The starting design is a nanobody set against a CAP domain-containing protein from Rhodobacterales, with its CDR3 running alongside a strand of the target. The structures are models, and calculation rather than experiment decides whether each change strengthens, weakens or maintains binding.

Target: MRLTKSIVALALGSAILAGCNNTGSAPGPEEVRASVSVAPRAELVAAAIVNAQRKRMGLAELEYAPQVSGIARLFASEVSNQTSLSHQSASGAGPGDRLAAGGVQACTFAENIARGQTSPEDVVQSWMASPPHRANILNSRATQYGLGYDPEGQAWVLLLVKPC

Starting nanobody: QVQLVETGGGLVQAGGSLRLSCAASGNILNLTFMGWFRQAPGKQRELVAAINRNGRTNYADSVKGRFTISRDNTKGSVYLQMNSLKPEDTAVYYCAASAQIGQNSWESYWGRGTQVTVSS

Predicted structure:
């Protein structure tokens, strides 16, 4: 008579991930950097029109900031899916939270969003026809821009910043 | 205009705790974002923790479960409880806040920083 001890089978708990991007987290600098690539033509054309408007008003052209554009592009993807347009993500993160989480230290910043315009000309024209959006584009304190376009939902995000 | 002053930094042994405080003064009613950033020598400044007016928080992955941010909207204060400190947490810690100054525009303010040093 012998007793054999059963071996506890292990269940290997692979830690699985769940993409830890719950709606309460704004993208960090690595995720933002991964979203930065050669800017799509639509973003380049919209930025050129923004800078043309600033030049007409005697303002300095805004410098392209890749990290700011990555932040704008990631938020444009969220805006595409919003029920109502909002500068806050589903978590309540506003533009300042998104800039900070993405590693941008801005001392002045503003954000324009839009959805439904399918051309760069239409989106900038719409912003310029709206006094609060026009004021953001013509803000003389801003020195850099980031611009994101999500073609899936035709969502546009323009961030204007003065870095610290 | 908003001014931010950090306190509570210092030298602590690994495994220890510190509590940072940041007091805002000036036009504090429109503060939306408040948060803590840190910068170690030779590194870029990074977000540690943020909290919006509604109390929603965001943490860097490296500090989740160890650090807790909290906020007193009446005083315009933000706090960072840092537990289980590691030498990698050694940095200057900066308080930051954003105030809305117009429709869809904001200004950010930064404190001068407080040193946190974690010895092994």
């Amino acid at each position: 008579m012998r007793l054999t001890k059963s071996i506890v089978a292990l269940a290997l708990g692979s830690a699985i991930l769940a993409g830890c991007n719950n709606t309460g987290s704004a993208p960090g600098p690595e995720e933002v950097r991964a979203s930065v690539s050669v800017a799509p033509r639509a973003e380049l054309v919209a930025a050129a029109i923004v800078n043309a408007q600033r030049k007409r008003m005697g303002l300095a052209e805004l410098e392209y900031a890749p990290q700011v554009s990555g932040i704008a592009r990631l938020f444009a993807s969220e805006v595409s899916n919003q029920t109502s347009l909002s500068h806050q993500s589903a978590s309540g993160a506003g533009p300042g939270d998104r800039l900070a989480a993405g590693g941008v230290q801005a001392c002045t910043f503003a954000e324009n969003i839009a959805r439904g315009q399918t051309s760069p000309e239409d989106v900038v024209q719409s912003w310029m026809a709206s006094p609060p959006h026009r004021a953001n584009i013509l803000n003389s304190r801003a020195t850099q821009y980031g611009l994101g376009y999500d073609p899936e939902g035709q969502a546009w995000v323009l961030l204007l910043v003065k870095p610290c | 205009q908003v001014q931010l002053v950090e306190t509570g930094g210092g030298l602590v042994q690994a495994g220890g705790s510190l509590r940072l405080s940041c007091a805002a003064s000036g036009n504090i009613l429109n503060l939306t974002f408040m948060g803590w950033f840190r910068q170690a020598p030779g590194k870029q400044r990074e977000l540690v923790a943020a909290i919006n007016r509604n109390g929603r928080t965001n943490y860097a992955d490296s500090v989740k479960g160890r650090f807790t941010i909290s906020r007193d909207n009446t005083k315009g204060s933000v706090y960072l409880q840092m537990n289980s400190l590691k030498p990698e947490d050694t940095a200057v810690y900066y308080c930051a806040a954003s105030a809305q100054i117009g429709q869809n525009s904001w200004e950010s303010y930064w404190g001068r920083g407080t040193q946190v040093t974690v010895s092994s």

Both chains are numbered sequentially, without an antibody numbering scheme. In CDR3, N104, W106 and S108 pair backbone to backbone with target E111, F109 and C107, while E107 forms a salt bridge with target R141. CDR2 meets the target loop at S91 and G92. The nanobody's F33, F37 and L47 rest on a short target helix, and its R45 and W110 on target Q105.

The first design combines T57Q with S105D and is a poorer predicted binder. T57, in CDR2, has no lasting target contact, whereas S105 lies against target A110. The variant cannot be placed reliably. A charge beside that nonpolar methyl may be costly, but either substitution could be responsible.

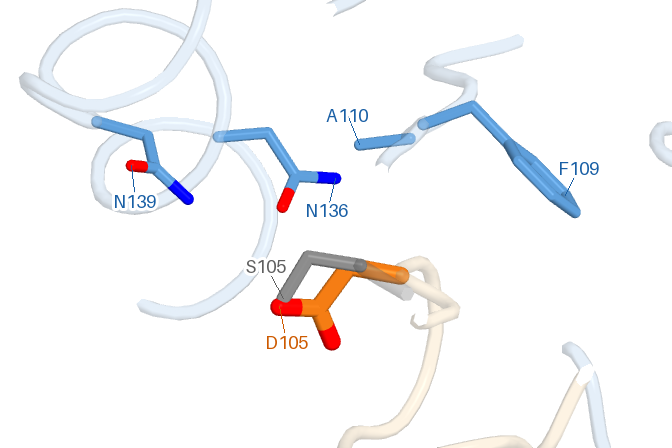
S105D near target F109, A110, N136 and N139, with the old side chain in gray, the new in orange and target residues in blue. Dashes in these pictures mark polar contacts in a single prediction; the text counts only contacts that most of the models share.

Together, S105Y and W106Y are predicted to be neutral. Y105 keeps the contact with target A110, reaches T108 and hydrogen-bonds to N139. Y106 retains tryptophan's contacts with target P95 and F109, including the backbone pairing, but loses A110. Gains and losses may cancel, and the starting sequence remains the working design.

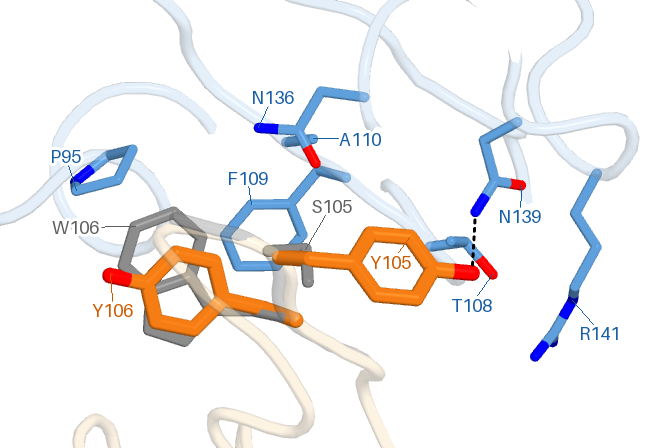
S105Y and W106Y with target P95, T108, F109, A110 and N139.

N52D, in CDR2, is predicted to be deleterious. The asparagine hydrogen-bonds to the backbone of target G92, and the variant has no dependable binding mode. Aspartate cannot donate a hydrogen bond and would bring a negative charge near target D97, either of which could explain the loss.

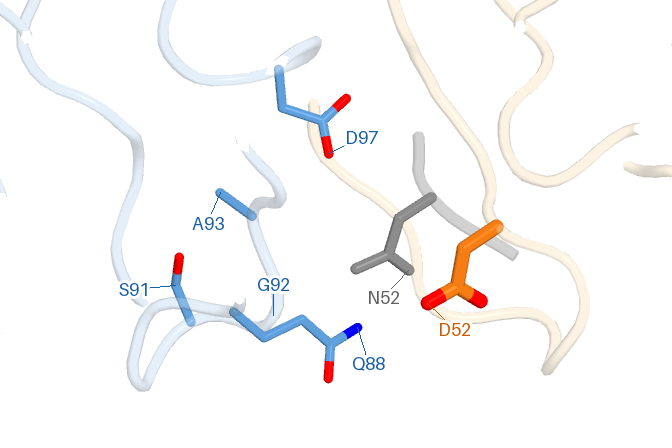
N52D beside target S91, G92, A93 and D97.

Pairing T57V with S98T is predicted to be neutral. Position 57 still makes no regular contact, and T98 in CDR3 leans on target F109 as serine does. The nanobody shifts, with N104 gaining a hydrogen bond to target H133 and W106 reaching target H87, but these additions bring no net advantage and the pair is not kept.

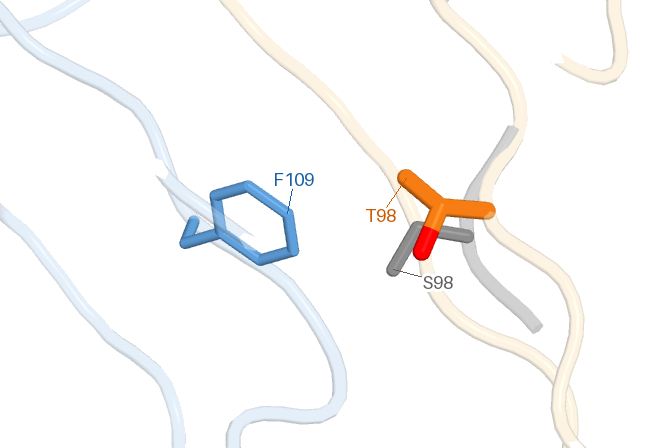
S98T next to target F109.

The design bearing W106V and E107Q is a poorer predicted binder, and its placement is uncertain. Valine lacks the broad ring that covers target P95, F109 and A110, and uncharged glutamine cannot form the salt bridge with target R141. The two possible costs cannot be separated.

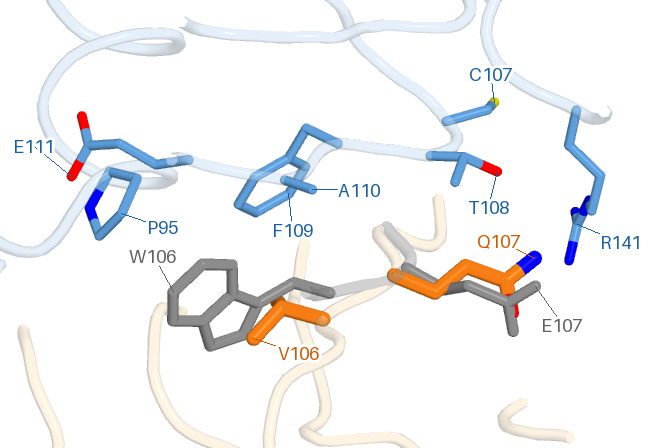
W106V and E107Q, overlaid on the earlier pose, with target P95, F109, A110 and R141.

S108D is predicted to be deleterious. Serine sits against target C107 and hydrogen-bonds to the backbone of target A106; with aspartate, no convincing complex emerges. This edge of the paired strands probably favors a small hydroxyl over a larger, charged group.

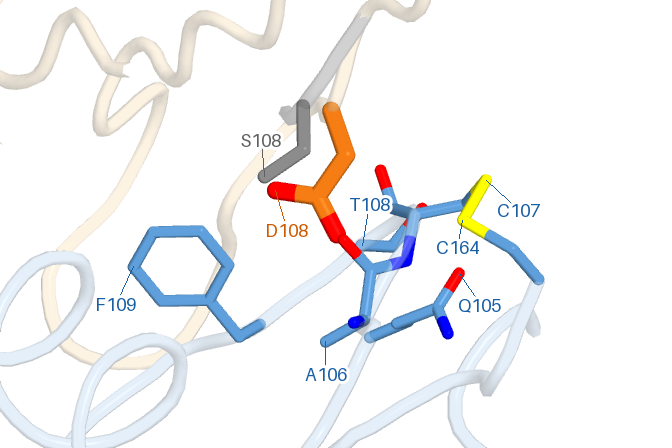
S108D, overlaid on the earlier pose, near target A106, C107 and F109.

Combining W106Y with S108M gives a poorer predicted binder, without a well-defined pose. Methionine is long and lacks the hydroxyl that serine offers to target A106. Because Y106 is tolerated alongside Y105, suspicion falls on M108, although Y105 may have been compensating there.

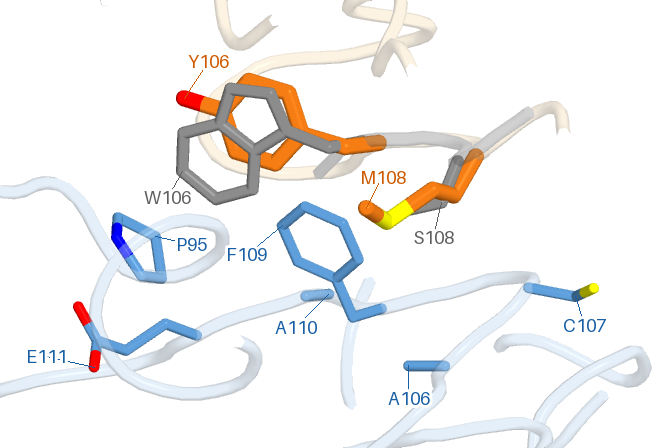
W106Y and S108M with target P95, A106, C107 and F109.

F33M with S105P is predicted to be deleterious, leaving the arrangement of the chains unresolved. Methionine replaces the CDR1 ring that lies on target D97. Proline replaces the serine on target A110 and constrains the backbone between two strand-paired residues. Either could unsettle the interface.

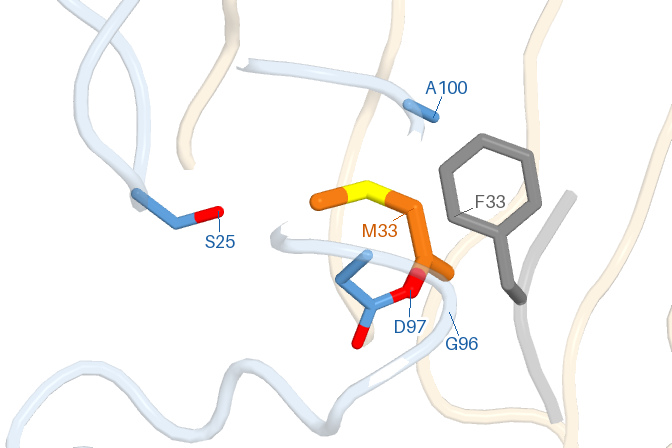
F33M near target G96, D97 and A100.

The variant with N52L and W106D is a poorer predicted binder and yields no trustworthy pose. Leucine cannot make asparagine's hydrogen bond to target G92, while aspartate puts a charge where tryptophan covers nonpolar target P95 and F109. The latter looks the harsher mismatch, though neither is tested alone.

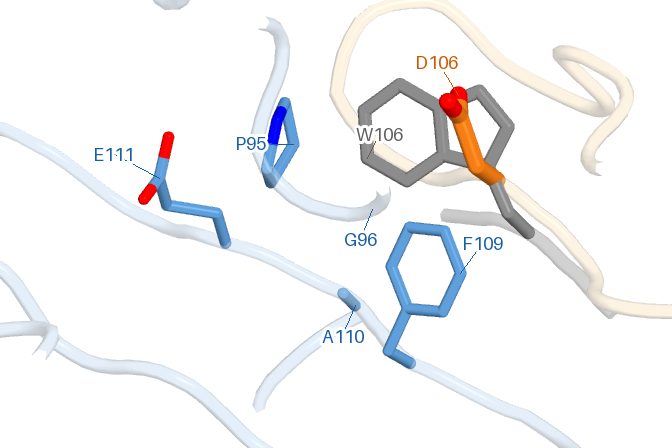
W106D facing target P95, F109 and A110.

N52T and T57A together make a much better predicted binder. T52 gives up the hydrogen bond to target G92 and instead nestles against G92, A93 and D97, while A57 forms no persistent contact. F33 also reaches target G96, and the backbone of R45 bonds to target Q105. Compact, branched threonine may fit this site better than asparagine, though A57 could contribute indirectly. This becomes the working design.

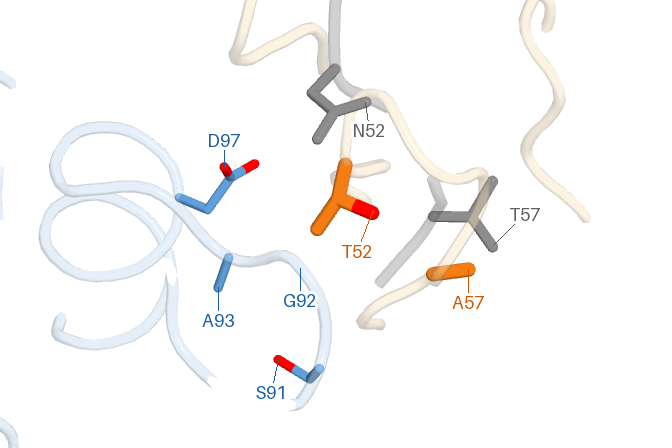
N52T and T57A with target S91, G92, A93 and D97.

Adding Q103W and S105H is predicted to be strongly deleterious. W103 extends glutamine's contact with target P132 to H133, and its backbone bonds to target N136. H105 stays on target A110 and adds hydrogen bonds to T108 and N139. These richer contacts do not explain the decline.

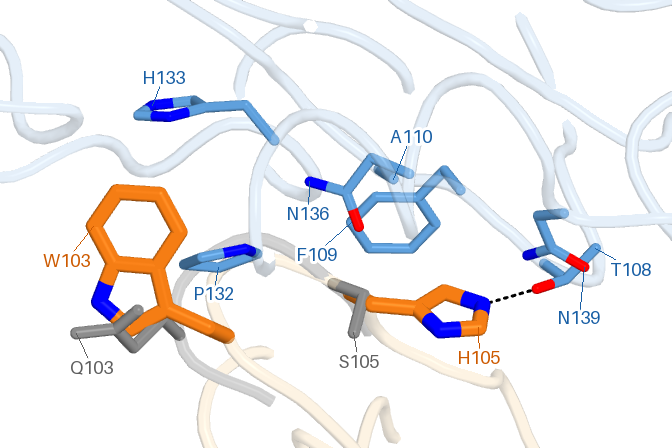
Q103W and S105H among target T108, A110, P132, H133, N136 and N139.

S98N on its own yields a far poorer predicted binder. Asparagine still touches target F109, but the nanobody's F33 loses target G96. Since threonine is tolerated here in an earlier pair, the site may have room for a small hydroxyl-bearing side chain but not for an amide.

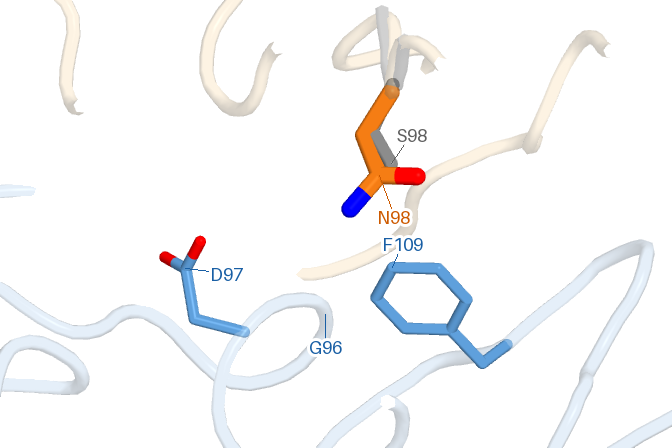
S98N near target G96, D97 and F109, with the old binder overlaid on the new pose.

R56T, in CDR2, is predicted to be beneficial. In the working design the arginine only grazes target S91, whereas threonine hydrogen-bonds to the S91 backbone and rests against target S25. A short polar side chain appears to engage these loops more steadily than a long, flexible one. The substitution is carried forward.

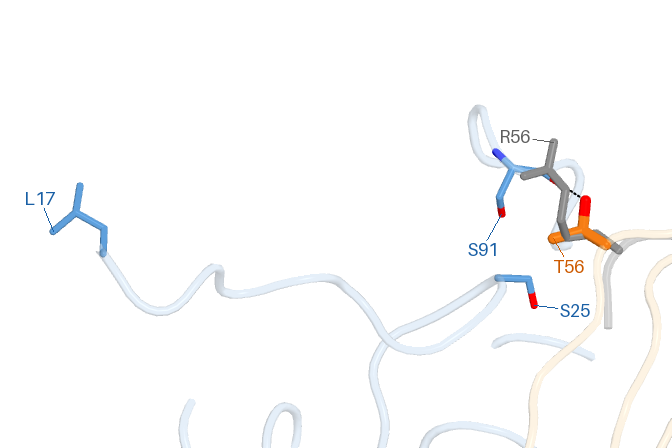
R56T with target S25 and S91.

With N54V and Q103E added, the nanobody is a better predicted binder. V54 in CDR2 skims target S91 and G92 as asparagine does, and also Q88. E103 only brushes target H87 and P132, loosening glutamine's contact with the proline. Elsewhere, R45 gains a hydrogen bond to target Q105, and S105 leaves target A110. These small changes offer no clear cause, but both substitutions join the working design.

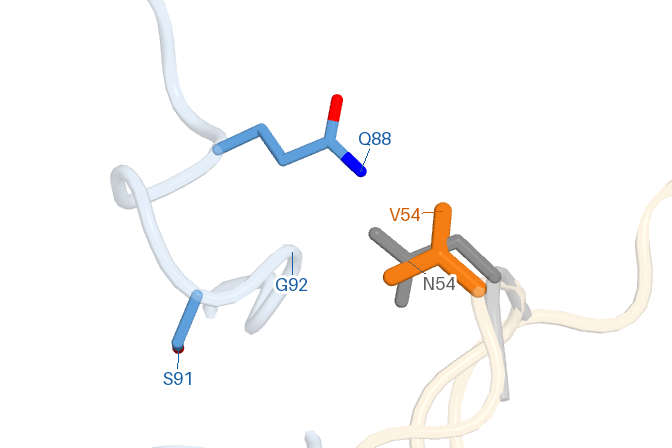
N54V near target Q88, S91 and G92.

F33Y plus A57V is predicted to be strongly deleterious. Tyrosine covers the same target G96, D97 and A100 as phenylalanine, valine remains marginal near target S25, and R45 loses its newly gained bond to target Q105. Valine at 57 is tolerated in an earlier pair, so a poorly accommodated tyrosine hydroxyl is a plausible cause, though the surroundings have since changed.

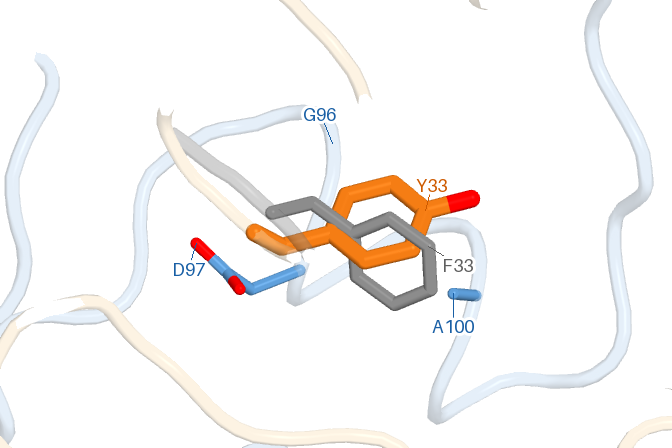
F33Y against target G96, D97 and A100.

The combination of I51V and S108N is a much poorer predicted binder. Position 51, in CDR2, is at the fringe of target D97 with either residue. N108 preserves serine's hydrogen bonds and adds packing on target A106 and F109, while R45 again loses that bond to target Q105. Crowding at 108 would fit the aspartate and methionine results, but I51V may share the blame.

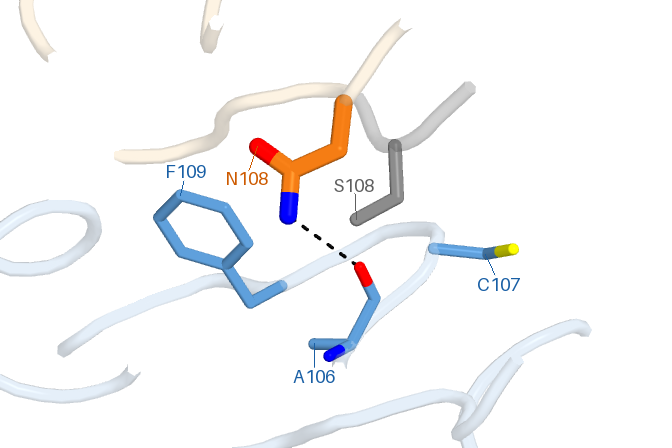
S108N beside target A106, C107 and F109.

The best design overall carries N52T, N54V, R56T, T57A and Q103E. It is a far better predicted binder than the start, with a confidently modelled interface.

Final nanobody: QVQLVETGGGLVQAGGSLRLSCAASGNILNLTFMGWFRQAPGKQRELVAAITRVGTANYADSVKGRFTISRDNTKGSVYLQMNSLKPEDTAVYYCAASAQIGENSWESYWGRGTQVTVSS

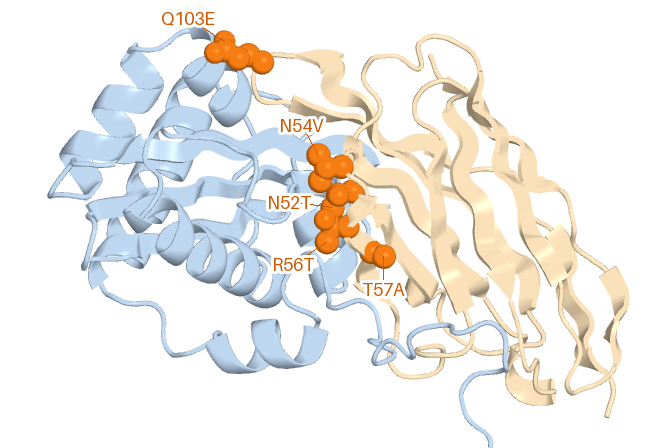
The final complex, with the target in pale blue, the nanobody in pale orange and the substituted side chains as orange spheres.

For this target, the predictions favor a CDR3 that pairs with the strand from C107 to E111. On the nanobody, that means keeping N104, an aromatic ring at 106 over target P95 and F109, E107 opposite target R141, and small hydroxyl-bearing residues at 98 and 108. They also favor F33 on the target helix, R45 and W110 at target Q105, and compact threonines at 52 and 56 against the loop around target S91 and G92. V54, A57 and E103 belong to beneficial pairs, with their individual effects unknown.

The clearest substitutions to avoid are aspartate at 52 or 108 and asparagine at 98, each predicted to be deleterious alone. Replacing F33, removing the ring at 106 or placing other large residues at 108 also looks unfavorable, on evidence from paired changes. Extra contacts from bulkier side chains are no guarantee of better predicted binding.